Methionine is the signature residue of this site on the nucleoid-associated protein EVA72_01815. It recurs along the target's helices and in a loop near the end of the chain, giving the surface a flexible, oily character.

Target sequence: MASIGKLMKQAAKMQQQMQEAQAQLADKVVEASSGGGAVKVSATCDGAVKSIKIDPDAVDADDISMLEDMVLGAVNQALEKGRETQASEMGKLTGGAGGMGLPGF

The starting binder is a helical minibinder of 82 residues: SSSSDARLDRMLAGLSPRLRRAVRERLKGPSPLIRALIALVLAFMRRARRVYRASGSSSPQEARDYRALMRSLERMIRRLLS

Here is the predicted structure of the unmutated complex.
Amino acid sequence: MASIGKLMKQAAKMQQQMQEAQAQLADKVVEASSGGGAVKVSATCDGAVKSIKIDPDAVDADDISMLEDMVLGAVNQALEKGRETQASEMGKLTGGAGGMGLPGF
Amino acid sequence: SSSSDARLDRMLAGLSPRLRRAVRERLKGPSPLIRALIALVLAFMRRARRVYRASGSSSPQEARDYRALMRSLERMIRRLLS
């Protein structure tokens, strides 16, 4: 049977685990590229695109649609990596937090 | 999931009106991690309330511990809102 004192200890552990998860993800930037490195995109794990870098030597002015595809691909890959990173940290928190009395999200 | 949303709404009822509004606004944000962390703390608060009420006892020490626990959990929520 849980008691308030036991829950206080569990809350302290939960707080520490939450702080560690946030610290590991704070300002964490993921990166993806397309076109063999022609387009590189960085984004935060919460979905903010931070930068897009395009190698000017890889751009064909006569085929802008290819550049658009490369940018779209790199952006979507960066955002997916960010979501995977958050999901991994969430999995650690819920799996490691079995003593917090919460079923999985 | 609509089941998780309904549970979250019930958990928000335990907060002051100002804090409930702030939490609702934050839960509309883009971060799945922050949303999950807030939900974890709210679920923990609900569990703490159930344990305290089910004890049938309110020894002075247990009541002090309960209030301290609830204040600590509210502080965690406030940090997640900032």

The binder's third and fourth helices lie against the target, from target Ile4 and Leu7 past Met14 and Met18 to Gln86, Met90 and the loop around Leu102. Each design below mutates the template, meaning the best sequence so far, and replaces it only by ranking higher. All structures and binding effects described here are predicted by computer, not measured at the bench.

## Design 1: L33E, L40K, M76E

Three hydrophobic binder residues become charged. In the template, Leu33 packs against target Leu25 and Gln86, with a backbone hydrogen bond to the latter. Leu40 meets target Leu102, and Met76 lies on target Ala11 and Gln15.

The design ranks far lower and has no reliable binding pose. Burying charges against a largely nonpolar surface is probably too costly, though the blame cannot be divided among the three.

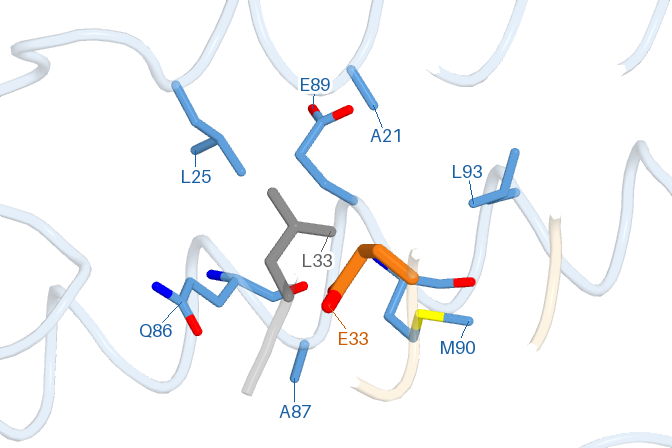
L33E near target Leu25, Gln86 and Met90, with the variant laid onto the template's pose, the old side chain gray, the new one orange and target residues blue. Each close-up shows one of several predicted models, with close polar atoms joined by dashes; the text goes by what most predictions agree on, which may be fewer bonds.

## Design 2: E62S, Y66F

Binder Glu62 and Tyr66, in the fourth helix, both rest against target Ile4. One is shortened and the other loses its hydroxyl.

The pair is predicted to be harmless, and the template stays. Ser62 and Phe66 only graze Ile4, which suggests that neither the charge nor the hydroxyl is essential at this edge.

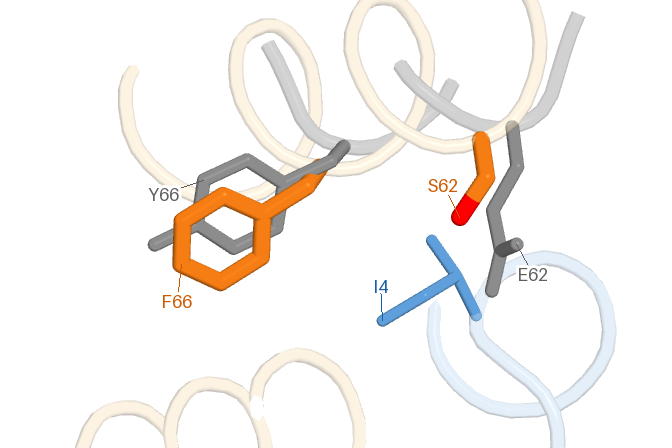
E62S and Y66F beside target Ile4.

## Design 3: A48P, Y66A, R79Y

Binder Ala48 brushes target Ile4 and Leu7, Tyr66 packs against Ile4, and Arg79 lightly touches target Gln15 and Gln19.

Predicted binding is much weaker, with no dependable pose. Proline is a natural suspect because it breaks the backbone hydrogen bonding of a helix, but the other two mutations may also contribute.

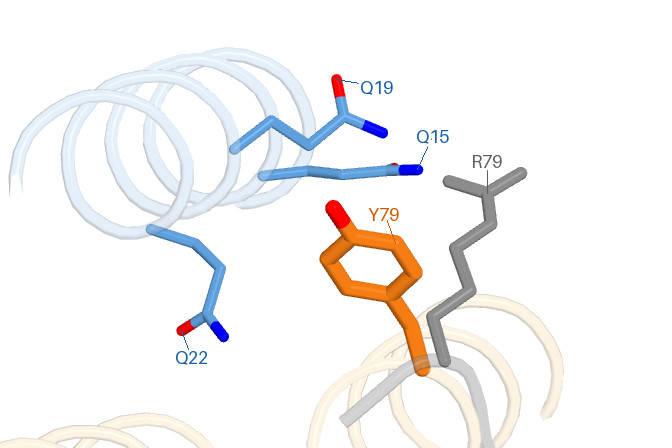
R79Y with target Gln15, Gln19 and Gln22.

## Design 4: P32A, L40Y, L80Q

In the template, Pro32 sits against target Gln86, Leu40 against target Leu102, and Leu80 against target Met18.

The ranking hardly moves, so nothing is carried forward. Tyr40 reaches target Met14, Met18, Leu93 and Met100 and hydrogen-bonds to target Gln17, while Ala32 and Gln80 keep only faint contact. Gains and losses may cancel, and position 40 appears to have room for a large side chain.

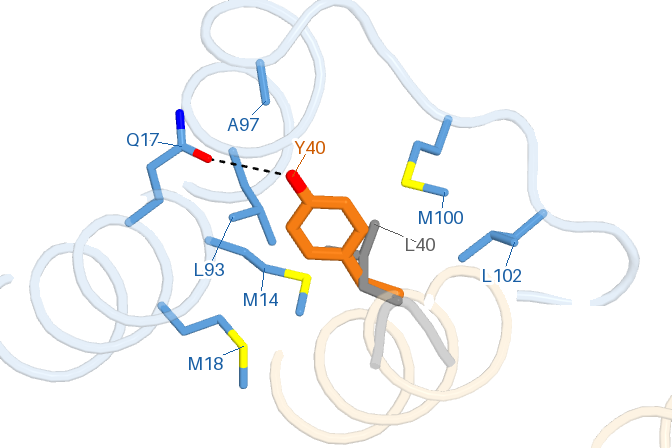
L40Y among target Met14, Gln17, Met18, Leu93 and Met100.

## Design 5: L40S, R47S, L80F

Binder Leu40, on target Leu102, and Arg47, just touching target Ala2 and Leu7, both shrink to serine. Leu80, on target Met18, becomes aromatic.

Predicted affinity falls. Ser40 scarcely reaches the target, and Ser47 makes no lasting contact. Phe80 packs against target Met18 and Gln22, but binder Leu37 loses Gln22. A small polar residue at 40 plausibly leaves hydrophobic surface uncovered, although it is not tested alone.

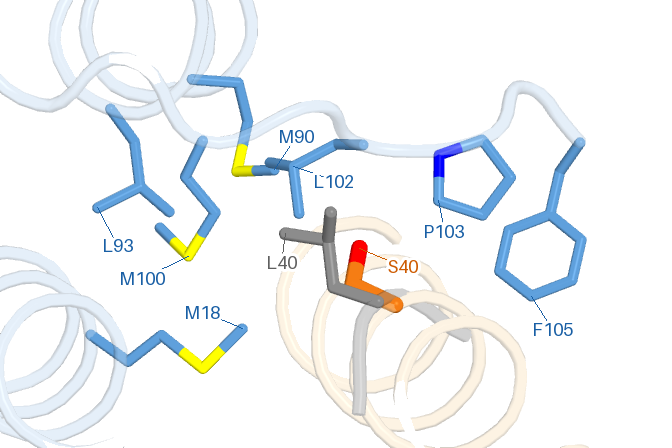
L40S with target Met18, Leu102 and Pro103.

## Design 6: L40V, A48L, Y52L

All three mutations fall in the binder's third helix, where Leu40 contacts target Leu102, Ala48 skims target Ile4 and Leu7, and Tyr52 packs against Ile4.

This design is predicted to bind far worse and finds no convincing pose. The new residues are all hydrophobic, so shape is the likelier problem. Valine may be too short at 40, leucine too bulky at 48, or the ring at 52 may be missed.

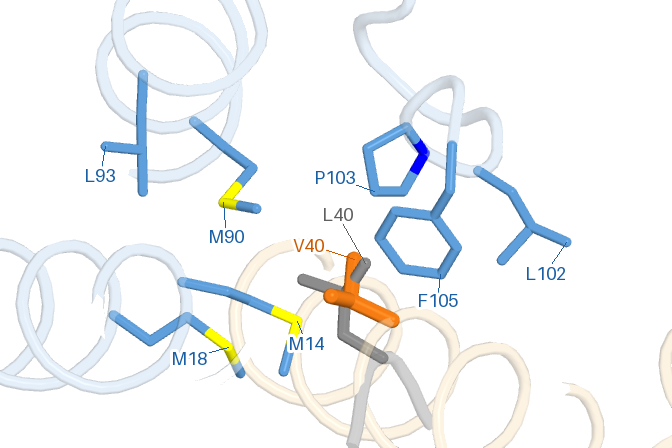
L40V near target Met14, Met18, Met90 and Leu102.

## Design 7: A36G, L37M, A48V

Binder Ala36 packs against target Met90 and Leu37 against target Met18 and Gln22. Ala48 has only a light touch on target Ile4 and Leu7.

The design ranks higher and becomes the template. Met37 keeps both of leucine's partners and adds target Leu93, and Val48 settles against Leu7. Gly36 barely meets Met90, which now contacts binder Leu40. Binder Ala43 gains target Phe105, while Tyr66 and Leu80 lose their packing on Ile4 and Met18.

A closer fit of the third helix could explain the gain, with glycine making room as methionine and valine fill gaps. The credit belongs to the three together.

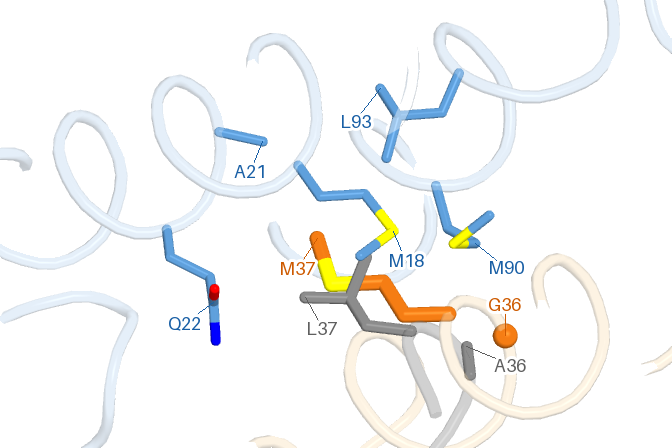
L37M and A36G with target Met18, Gln22, Met90 and Leu93.

## Design 8: L40M, L81V

In the new template, Leu40 touches target Met14, Met90, Met100, Leu102 and Phe105. Binder Leu81 has no steady contact with the target.

Predicted binding is stronger, and both mutations enter the template. Met40 gives up Leu102 and Phe105 and gains target Met18, nestling among the target's methionines. Its unbranched, flexible side chain probably adapts well to that cluster. Val81 stays clear of the target, making L40M the likelier cause, though an indirect effect of L81V remains possible.

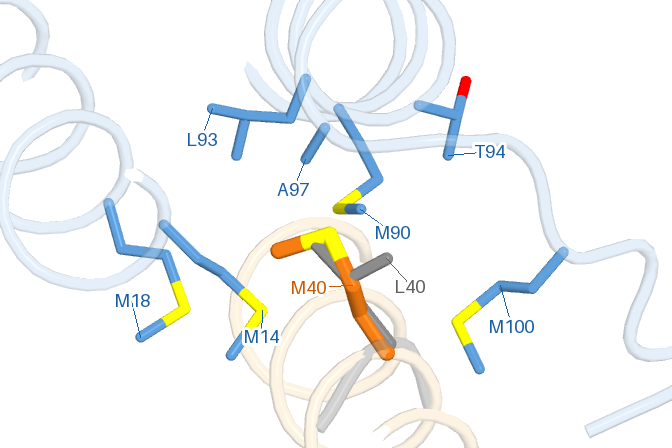
L40M among target Met14, Met18, Met90 and Met100.

## Design 9: D5E, M45Q

Neither binder Asp5, in the first helix, nor Met45, in the third, makes steady contact with the target.

Predicted affinity is essentially unchanged, and the template is kept. Glu5 and Gln45 also stay out of the interface, which likely explains their lack of effect.

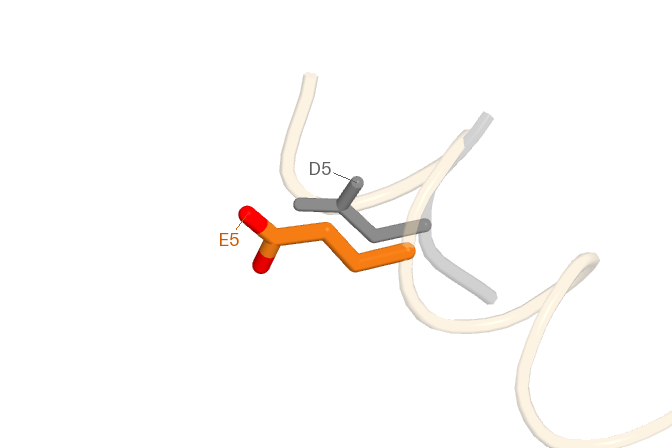
D5E, with no target residue close enough to be drawn.

## Design 10: L69V, L80A

Two leucines in the binder's fourth helix are shortened. Leu69 packs against target Leu7 and Met8, while Leu80 only grazes target Gln22.

The design ranks lower. Val69 holds Met8 but loses Leu7, and Ala80 no longer reaches the target. Binder Met40 takes over target Leu93 from Met37, and Val51 gains target Ile4. Thinner hydrophobic packing is a reasonable explanation, perhaps mainly at 69, which had the firmer contact.

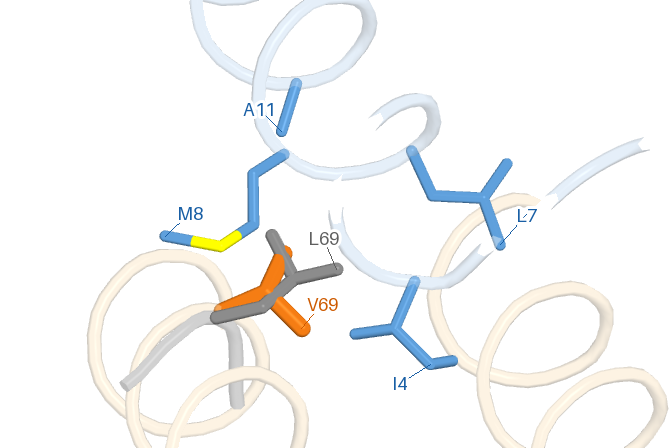
L69V with target Ile4, Leu7, Met8 and Ala11.

## Design 11: D9A, M45Q

Binder Asp9 in the first helix loses its charge, and Met45 again becomes glutamine. Neither has a stable partner on the target.

These mutations are predicted to be harmless but are not adopted. Both new residues remain out of contact, and although binder Met76 picks up target Met18, that brings no evident benefit.

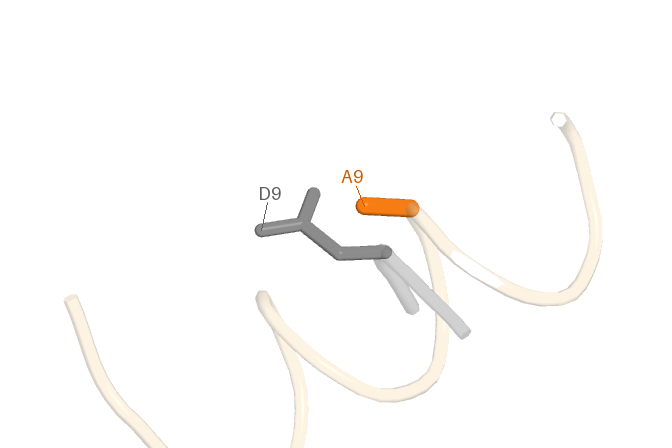
D9A, with no target residue within drawing range.

## Design 12: S3I, K28R, S59D

Binder Ser3 lies in the first helix, Lys28 in the second and Ser59 in a loop, all without lasting target contact.

The design ranks level with the template, which stays in place. None of the replacements engages the target, so these positions seem to tolerate changes in size or charge.

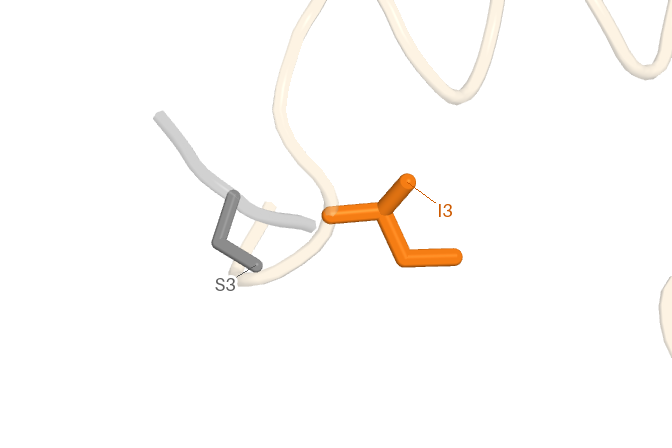
S3I, with the old binder laid onto the new pose and no target residue near enough to show.

## Design 13: M11V, L69K

Binder Met11 reaches from the first helix to target Leu102, and Leu69 covers target Leu7 and Met8.

Predicted affinity falls sharply. Val11 loses the target, while Lys69 lies on target Ile4 and Met8 and leaves Leu7. Other contacts shift: binder Val48 and Val51 gain Ile4 and Leu73 gains Met8, but Val51 loses Leu7, Val41 loses target Met18 and Leu33 loses target Gln22.

A charge probably suits this oily patch poorly. Both replacements of Leu69 so far forfeit Leu7, though the lost contact at 11 may matter too.

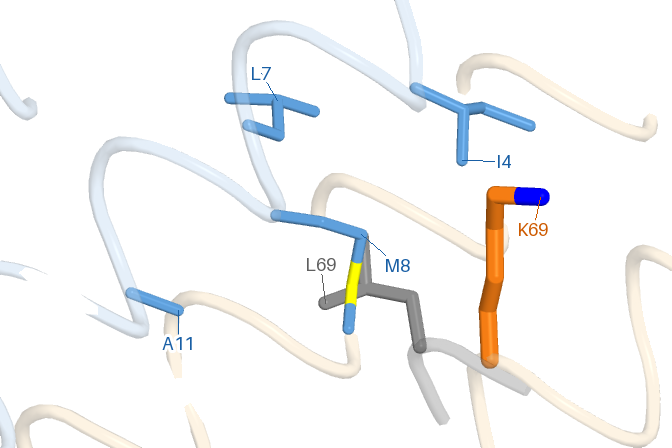
L69K beside target Ile4, Leu7 and Met8.

## Design 14: P32R, M37L

Binder Pro32, at the start of the third helix, packs against target Arg83, Gln86 and Ala87. Met37, which contacts target Met18, Gln22 and Leu93, returns to leucine.

The pair is predicted to be very harmful. Arg32 makes a backbone hydrogen bond to Gln86 but loses proline's packing, and Leu37 falls short of Leu93. Binder Met40 loses Met18, while Leu80 gains it and Ala39 gains target Phe105. Repulsion between Arg32 and target Arg83 may add to the cost of the shorter reach at 37.

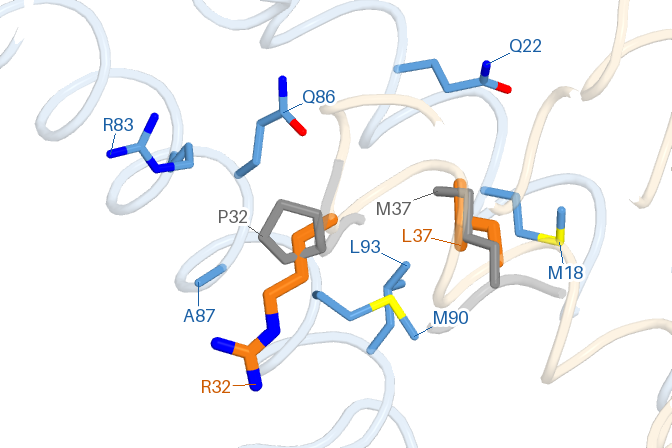
M37L and P32R with target Met18, Gln22, Arg83, Gln86 and Leu93.

## Design 15: L15F, F44L

Binder Leu15 sits in a loop with no steady target contact. Phe44 spreads across target Leu7, Gln10, Ala11 and Met14.

Predicted binding is about as strong as before, and the template is retained. Phe15 stays off the target, and Leu44 keeps only Ala11 and Met14. Binder Ala39, Val41 and Leu80 gain target Phe105, Met14 and Met18, respectively, while Met40 loses Met18. This repacking may make up for the missing ring.

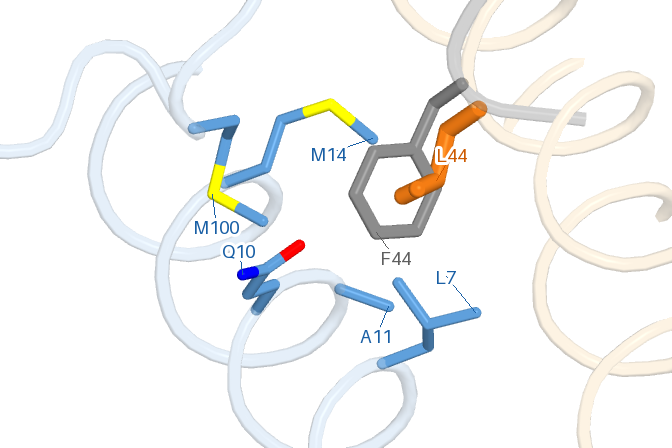
F44L with target Leu7, Gln10, Ala11 and Met14.

## Design 16: A43P, L73V, L80F

Binder Ala43, midway along the third helix, has no steady target contact in this template. Leu73 brushes target Ala11 and Met14, and Leu80 brushes target Gln22.

The design ranks far lower. Pro43 and Val73 are out of contact, and Phe80 packs against target Met18 and Gln22. Binder Leu33 and Met37 lose Gln22, and Ser31 loses its hydrogen bond to target Gln86, despite new contacts from Pro30 and Met40.

Proline may distort the helix. Phe80 may also crowd its neighbours, since binder residue 37 lost Gln22 in design 5 as well.

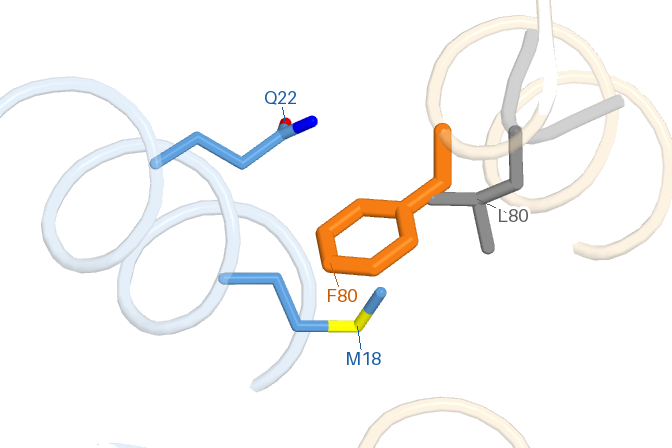
L80F against target Met18 and Gln22.

## Design 17: P32L, A39V

Two small binder residues grow: Pro32, on target Arg83, Gln86 and Ala87, and Ala39, on target Leu102.

This design is predicted to bind worse. Leu32 keeps Gln86 and Ala87 and forms a backbone hydrogen bond to Gln86, but loses Arg83. Val39 trades Leu102 for target Phe105. Binder Leu33 shifts its packing from Gln86 to target Ala21, and Met40 from target Met90 to Leu93.

The added bulk may unseat this end of the helix. That fits position 32, where alanine is tolerated in design 4 and arginine accompanies a steep drop.

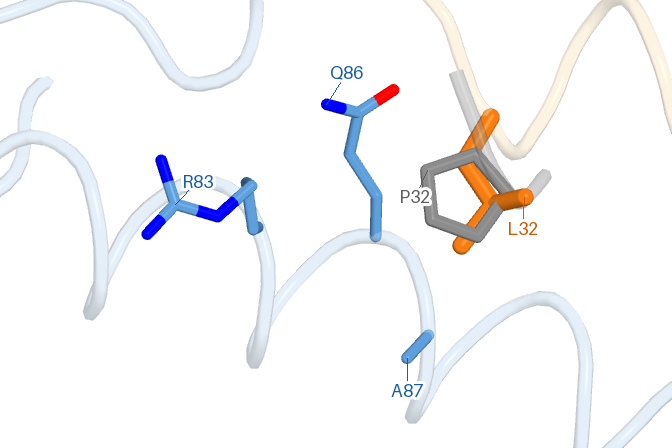
P32L with target Arg83, Gln86 and Ala87.

## Design 18: G36A, M40L

Both mutations restore starting residues. Binder Gly36 barely meets target Met90, while Met40 packs against target Met14, Met18, Met90 and Met100.

Predicted binding is much weaker. Ala36 now rests on Met90, and Leu40 loses it, keeping the other methionines and adding target Leu102 and Phe105. Binder Pro32 loses target Ala87, and Leu33 loses target Gln22. Alanine's methyl group may hold Met90 away from residue 40, which would suggest that Gly36 and Met40 work together.

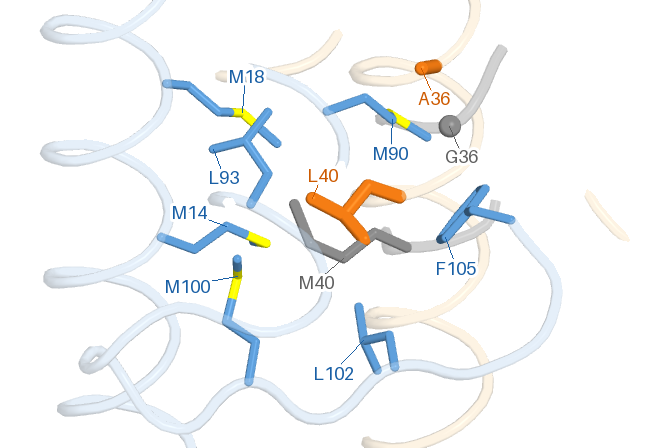
M40L and G36A with target Met14, Met18, Met90, Met100 and Leu102.

## What the target wants

The best overall is design 8, which carries A36G, L37M, L40M, A48V and L81V. It ranks far higher than the starting binder and has a confidently predicted interface.

Final sequence: SSSSDARLDRMLAGLSPRLRRAVRERLKGPSPLIRGMIAMVLAFMRRVRRVYRASGSSSPQEARDYRALMRSLERMIRRLVS

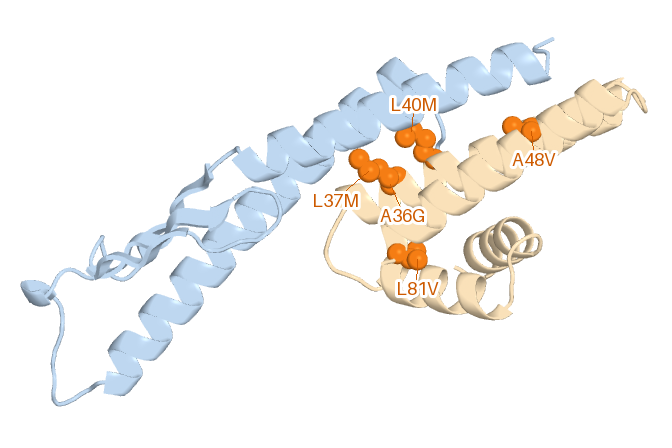
The whole final complex, with the target pale blue, the binder pale orange and side chains that differ from the start as orange spheres.

The predictions favor a hydrophobic face on the binder's third helix, fitted to the target's methionines. At its centre, flexible methionines at binder positions 37 and 40 cover target Met14, Met18, Met90, Leu93 and Met100, with Gly36 apparently leaving them room. Position 32 is best kept compact, with Pro32 against target Arg83, Gln86 and Ala87, while binder Ser31 and the Leu33 backbone hydrogen-bond to Gln86.

At the other end, the favored designs cover target Leu7 with binder Val48 and Leu69, the latter also reaching target Met8. Binder position 44 accepts phenylalanine or leucine against target Ala11 and Met14. The edge positions 62 and 66 tolerate the changes to serine and phenylalanine, and noncontacting positions such as 3, 5, 9 and 45 offer freedom but no predicted gain.

The predictions argue against charges on the hydrophobic face, prolines inside the third helix, short side chains at 40 or 69, and extra bulk at 32 or 80. Because every design combines mutations, these preferences are inferences from patterns, and whether any of these binders really binds remains unknown.